Designing a minibinder against an RNA polymerase sigma factor

How does a small protein grip a surface that offers mostly short side chains? This site on an RNA polymerase sigma factor, part of the bacterial machinery for starting transcription, mixes small nonpolar groups with serine, threonine and glutamine, beside a loop carrying phenylalanine and arginine. A binder must cover the nonpolar parts without stranding polar groups away from water. All structures and binding effects described here come from computation, not from experiment.

Target sequence: MLSDIVLVTQVAVSGNKRAFDELVRRYQSPIRRFFLSQTMGDEQLSDDLAQDTFIKAYTNITSFRGLASFKTWLMRIAYNVFYDYCRSKKPDQRSEADNEGQEERKMYSLTSSHSPLTSELKIDIYTALALLKPDERTCITLQLIDGYDIVGISKITQMKEGTVKSHLSRGKEKLANYLRENGYDRR

Starting binder sequence: MTAKERRNRRILRQIMAILGRQRRIAEAGNPTPQDKEDAREIKQVIADKLRQNPALRRAFLKAVAAAQ

Computed backbone of the complex, before any changes:
């Protein structure tokens, strides 16, 4: 039951791989969940991005100065990994905007193969997240799923706090409209 | 500068940063029991590393002396 900072010290000072394995065990789930939200449920891609995140954390552990929590530092690496992935995969945004039509989002949500007990909830969550612009989705998930405030989101994403606030406001409005139009707010 | 010397310099910077953080916690005057246990464990990890690496230990002692 060692604190994150003790484990990080063991990794940074001694190269202790077992200490790093414990950090992975602690944070694998929230990192994977972050990527599932950004990829709208693509499990294979999310696992690949999570692996890349932990590899980068290991190779850059000496850059961790403890000014933020280890979780926040790791989330910043995860954000950068996703951002870099998106830049390498999006040469023409006009074509992708045309494919973001309502029918495609509904079809995607209907083909989700997650747990039967939570499949309707997961489908609706990913469908709703698909309505958001990428920066809105990132800010929304960091706040609502991971519990970060505006300052924490700003540290992770390197967005100005005003920009974070704008993305949260716009993203929450889109989610509220989605829930209202689909009857979730009626009851 | 050799690869080993570069690595030792990076480790020394990390050690000095970690010890600075622990000093700020102690000087704030309100360390939790977990903070105290962490400090003890951190110091042991550093002491073990310095014992295993004489060149790093000498650089550490020089850095400590220069800070006084």
């Amino acid at each position: 039951m060692l604190s994150d900072i003790v484990l990080v010290t063991q990794v940074a000072v001694s190269g202790n791989k077992r200490a790093f394995d414990e950090l992975v065990r602690r944070y694998q789930s929230p990192i994977r969940r972050f990527f599932l939200s950004q990829t709208m449920g693509d499990e294979q891609l999310s696992d690949d991005l999570a692996q890349d995140t932990f590899i980068k954390a290991y190779t850059n552990i000496t850059s961790f100065r403890g000014l933020a929590s280890f979780k926040t530092w790791l989330m910043r690496i995860a954000y950068n990994v996703f951002y870099d992935y998106c830049r390498s995969k999006k040469p023409d945004q006009r074509s992708e905007a045309d494919n973001e039509g309502q029918e495609e989002r509904k079809m995607y949500s209907l083909t989700s193969s997650h747990s039967p007990l939570t499949s309707e909830l997961k489908i609706d969550i990913y469908t709703a997240l698909a309505l958001l612009k990428p920066d809105e989705r990132t800010c929304i998930t960091l706040q609502l799923i991971d519990g970060y405030d505006i300052v924490g989101i700003s540290k992770i994403t390197q967005m100005k706090e005003g920009t974070v606030k704008s993305h949260l406001s716009r993203g929450k409005e889109k989610l509220a409209n989605y829930l209202r139009e689909n009857g979730y707010d009626r009851r | 500068m050799t690869a080993k010397e570069r690595r030792n310099r990076r480790i020394l910077r990390q050690i000095m940063a970690i010890l600075g953080r622990q000093r700020r916690i102690a000087e704030a005057g309100n360390p939790t029991p977990q903070d105290k246990e962490d400090a003890r464990e951190i110091k042991q990890v550093i002491a073990d590393k310095l014992r295993q690496n004489p060149a790093l230990r000498r650089a550490f002692l020089k850095a400590v002396a220069a800070a006084q």

The binder's first two helices face the target's N-terminal stretch, L2 to S14, and its segment from I61 to L67. Every replacement is in the binder. Each variant is compared with the baseline, the best design so far, which is initially the starting sequence.

1. Q14->D/I15->R gives a much poorer predicted binder. In the baseline's first helix, Q14 rests against target A12 and T62, while I15 only grazes target V13. The variant cannot be placed reliably, so its contacts are unknown. A short, charged aspartate may suit the methyl groups of A12 and T62 poorly, but the arginine could also be responsible.

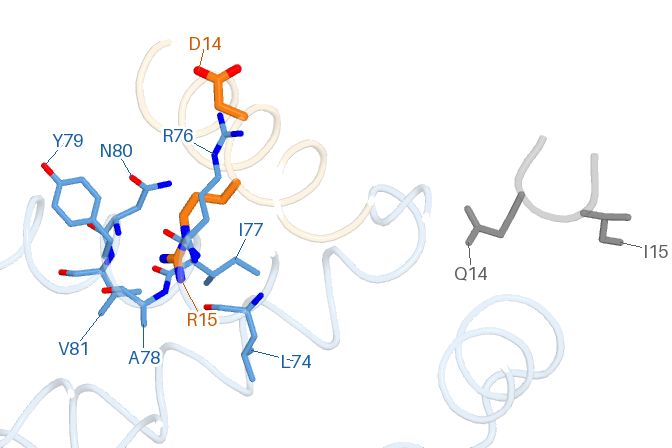
Q14->D/I15->R laid onto the baseline pose, with target L74 and R76 to V81; in close-ups, old side chains are gray, new ones orange and target residues blue. Throughout, dashed lines are the polar contacts of just the one model drawn; the text counts only contacts that most of the models share.

2. With I11->D/R21->S, predicted binding is reduced. Binder I11 lies against target V13, whereas aspartate keeps no steady contact. Binder R21 reaches target I5 and G66, but serine merely brushes target R65. Binder K49 gains a hydrogen bond to the backbone of target V13, which apparently cannot make up for the lost packing.

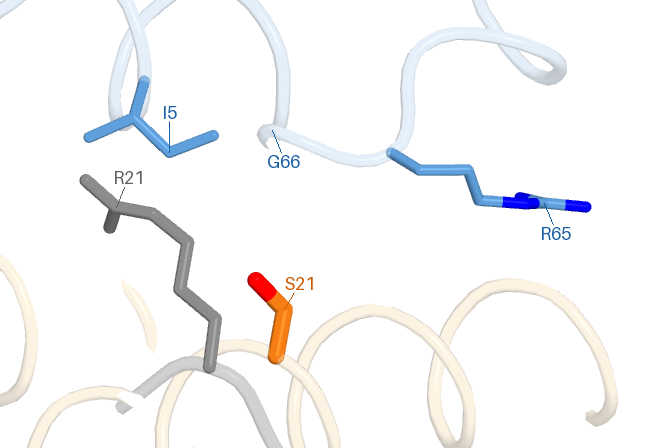
R21->S with target I5, R65 and G66.

3. The predicted effect of Q14->F/I42->K is strongly negative. Binder I42, in the second helix, covers target I5, V6 and T9, and Q14 meets target A12 and T62. No dependable bound arrangement emerges for the variant. Lysine would bring charge onto a largely nonpolar patch, and a rigid ring may fit badly at position 14.

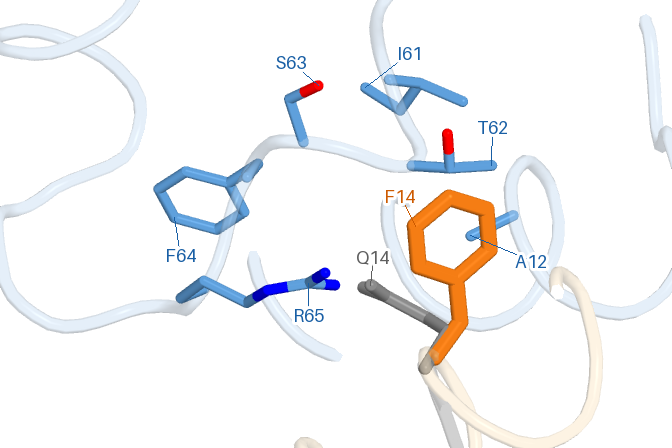
Q14->F laid onto the baseline pose, with target A12 and I61 to R65.

4. Q34->T/V45->Y greatly reduces predicted binding. In the baseline, Q34 hydrogen bonds to target S3, and V45 sits against target T9, Q10 and V13. The variant's placement is uncertain. Threonine may be too short to reach the serine, and tyrosine too bulky for the space valine occupies.

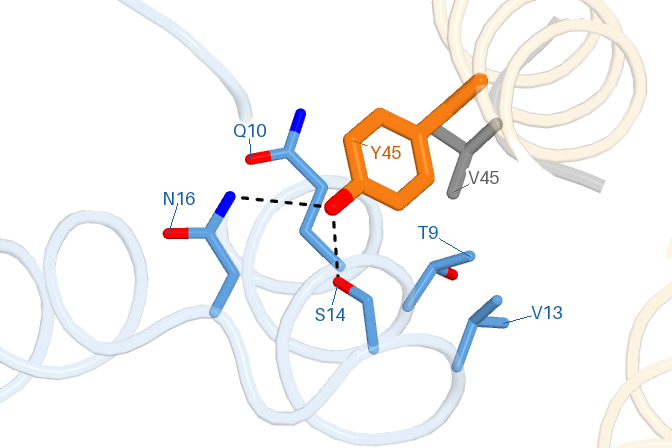
V45->Y with target T9, Q10, V13, S14 and N16.

5. Q14->E/I42->Q is a far poorer predicted binder. The baseline contacts at stake are again with target A12 and T62 and with target I5, V6 and T9, and the variant has no trustworthy docking geometry. Glutamate keeps glutamine's shape but adds charge, while glutamine at 42 replaces hydrocarbon with an amide. Both would plausibly be costlier to remove from water.

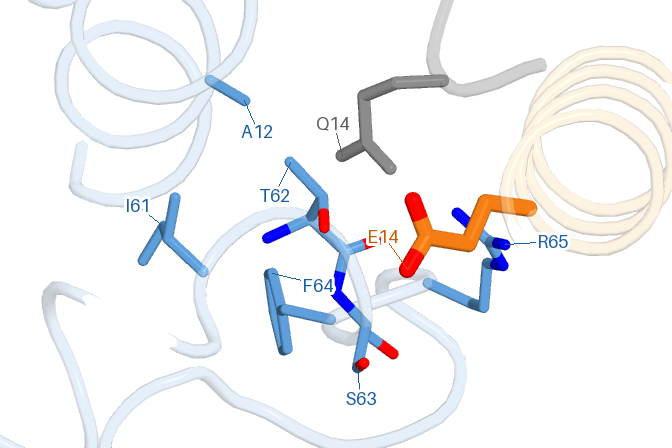
Q14->E laid onto the baseline pose, with target A12 and I61 to R65.

6. For E41->L/V45->I, predicted binding is improved. The partners stay the same: binder position 41 meets target V6, and position 45 meets target T9, Q10 and V13. The gain probably reflects better matching, since leucine removes a charge beside a valine and isoleucine adds a carbon to an existing contact. Neither can be credited separately, and both enter the baseline.

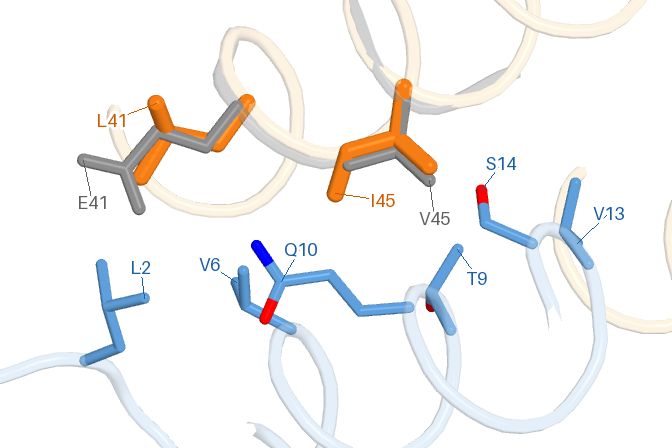
E41->L/V45->I with target L2, V6, T9, Q10, V13 and S14.

7. D38->I/I42->T has a large negative predicted effect. Binder D38 hydrogen bonds to target S3 and lies against target I5 and V6, next to the patch that I42 covers. The variant cannot be positioned with confidence. Isoleucine has no side-chain group to accept that hydrogen bond, and threonine offers less nonpolar surface at 42, so either could explain the loss.

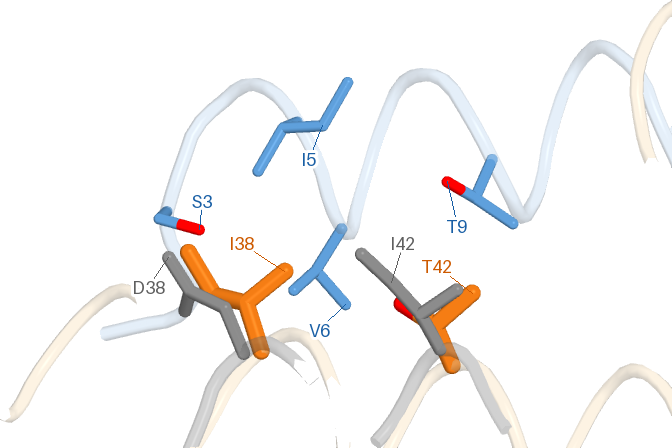
D38->I/I42->T laid onto the baseline pose, with target S3, I5, V6 and T9.

8. Predicted binding falls sharply with D38->Y/K49->R. Baseline D38 bonds to target S3, and K49 leans on target V13; the variant yields no reliable complex. Tyrosine can form hydrogen bonds, but its hydroxyl lies much farther out than aspartate's oxygens and may overshoot the serine. Arginine preserves the charge at 49, although that does not prove it harmless.

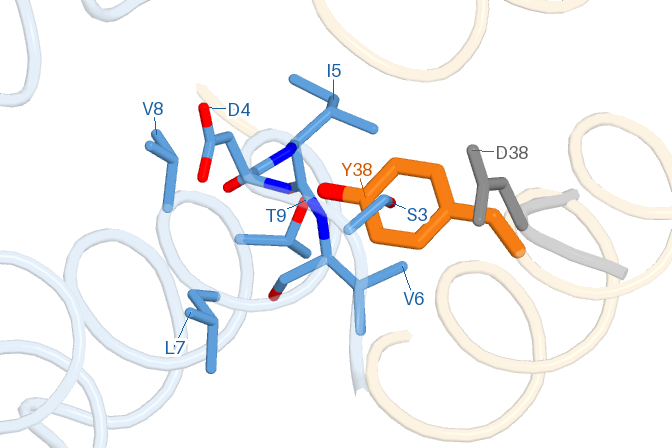
D38->Y laid onto the baseline pose, with target S3 to T9.

9. I11->V/K49->L makes a much poorer predicted binder. Binder I11 by now only skims target A12 and V13, and valine loses steady contact altogether. Leucine at 49 still meets target V13, as lysine does. These small contact changes do not explain so large a loss.

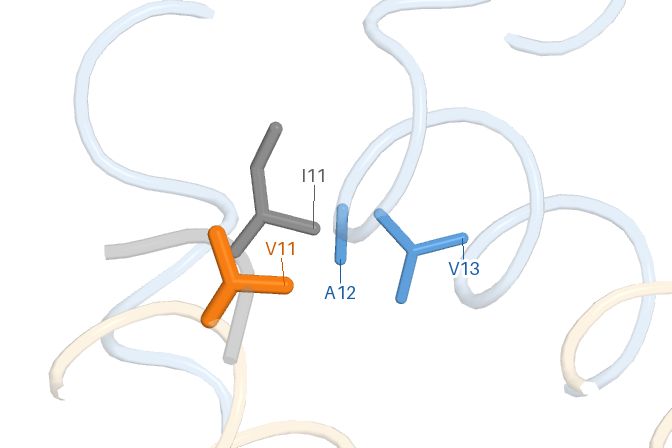
I11->V with target A12 and V13.

10. Q14->M/A47->S is a better predicted binder. Methionine keeps glutamine's contacts with target A12 and T62 and also reaches target F64. A flexible, uncharged chain with a sulfur atom is well suited to lying against an aromatic ring. Binder position 47 has no steady target contact before or after, so methionine is the likelier cause, though it is not tested alone. Both replacements join the baseline.

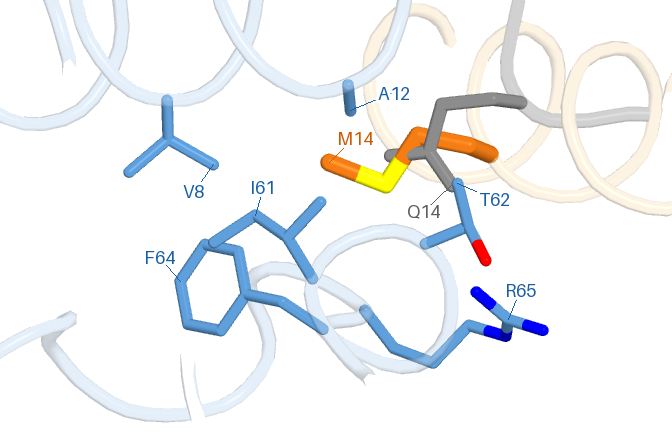
Q14->M with target V8, A12, I61, T62, F64 and R65.

11. With R10->E/D38->A, the predicted effect is negative. Binder position 10, in the first helix, touches target T62 with either charge. Alanine at 38 loses the hydrogen bond to target S3 and only faintly contacts S3, I5 and V6, although binder I42 regains contact with target V6. The missing bond is a plausible cause, consistent with the other variants that remove D38.

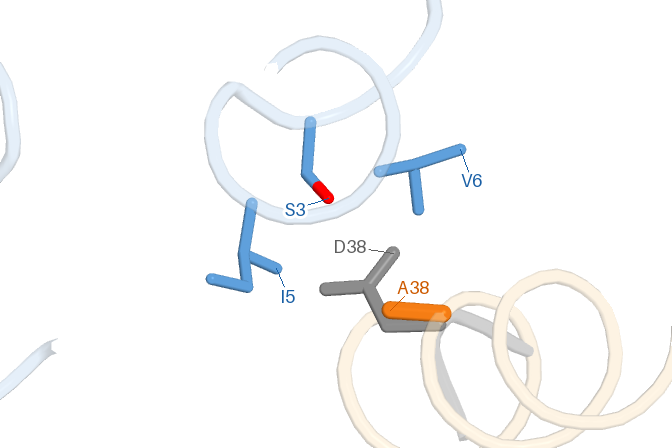
D38->A with target S3, I5 and V6.

12. R10->Y/I18->F reduces predicted binding. Tyrosine retains the contact with target T62. Baseline I18 scarcely reaches target T9, whereas phenylalanine spreads across target I5, V8, T9, F64 and R65. Binder R21 also gains a hydrogen bond to the backbone of target G66, and I42 meets target V6, but binder M14 loses target F64. The new ring may displace the methionine: a broader contact surface need not fit better.

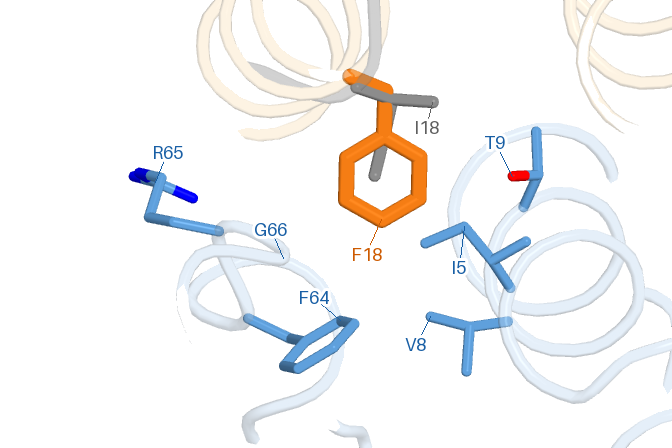
I18->F with target I5, V8, T9, F64, R65 and G66.

13. R21->S/L41->F gives a poorer predicted binder. Phenylalanine at 41 keeps target V6 and adds target L2. Serine at 21, however, gives up arginine's packing against target I5 and G66 for glancing contact with R65 and G66. As in variant 2, the long arginine chain seems to be missed, though the second replacement prevents a firm assignment.

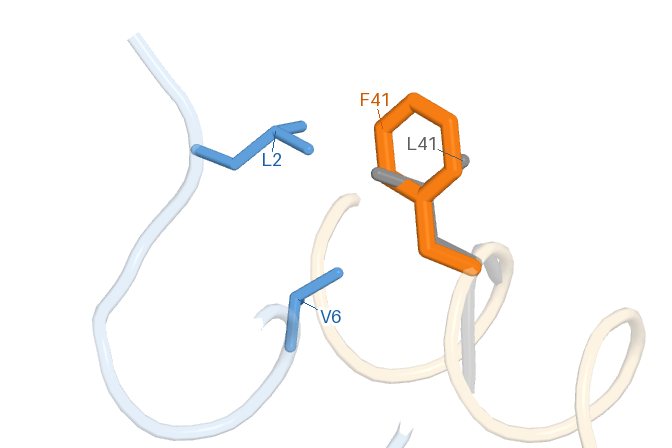
L41->F with target L2 and V6.

14. The predicted effect of R21->K/I42->P is severely negative. In the baseline, R21 meets target I5 and G66, and I42 meets target I5 and T9. The variant's binding mode is unresolved. Lysine retains charge and much of arginine's length, so proline is the stronger suspect: it lacks a backbone NH and tends to disrupt helices.

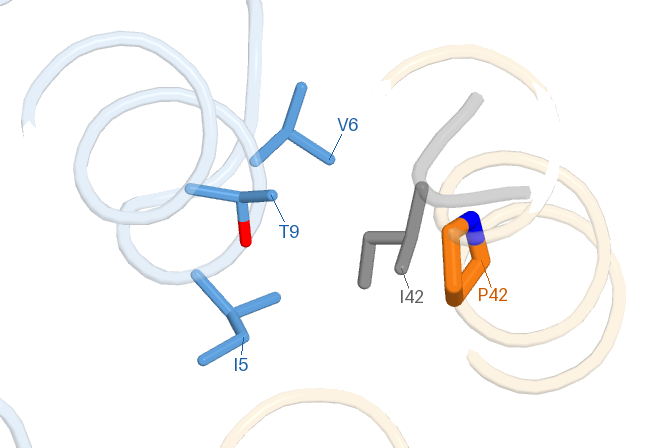
I42->P laid onto the baseline pose, with target I5, V6 and T9.

15. R13->E/L41->Y leaves predicted binding essentially unchanged. Binder R13, in the first helix, sits near the like charge of target R65, and glutamate turns this into a salt bridge. Tyrosine at 41 adds target L2 to its contact with V6, but binder I42 loses target T9. Gains and losses may cancel, or an exposed salt bridge may be worth little. The baseline stays.

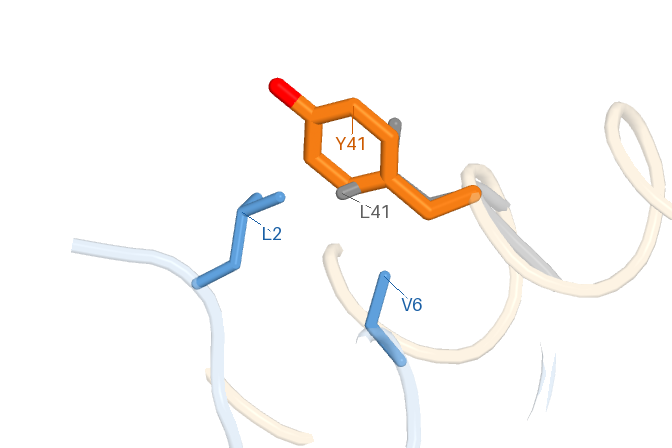
L41->Y with target L2 and V6.

The best design is variant 10, which carries Q14->M/E41->L/V45->I/A47->S relative to the start. It is a far better predicted binder than the starting design, and its interface is modelled with confidence.

Final binder sequence: MTAKERRNRRILRMIMAILGRQRRIAEAGNPTPQDKEDARLIKQIISDKLRQNPALRRAFLKAVAAAQ

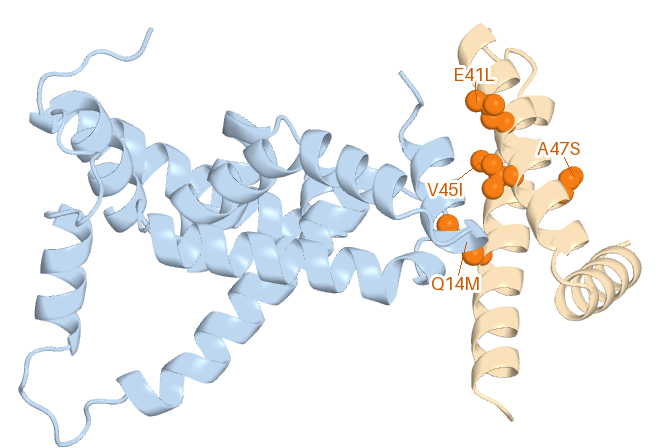
The whole final complex, with the target pale blue, the binder pale orange and side chains that differ from the start as orange spheres.

The predictions favor aliphatic side chains of moderate size along the target's N-terminal helix: binder L41 on target V6, I42 on target I5 and T9, and I45 on target T9, Q10 and V13. They also favor flexible, uncharged M14 against target A12, T62 and F64. Around these, they support keeping binder D38 for its hydrogen bond to target S3 and long R21 against target I5 and G66, along with I11 and K49 near target V13.

The predictions discourage polar residues or proline at binder position 42, acids at 14, shorter side chains at 11, serine at 21, and aromatic rings at 14, 18, 38 or 45. Rings at 41 and a salt bridge to target R65 bring no net predicted gain in the combinations tried. Because every variant pairs two replacements, these preferences for individual positions remain inferences.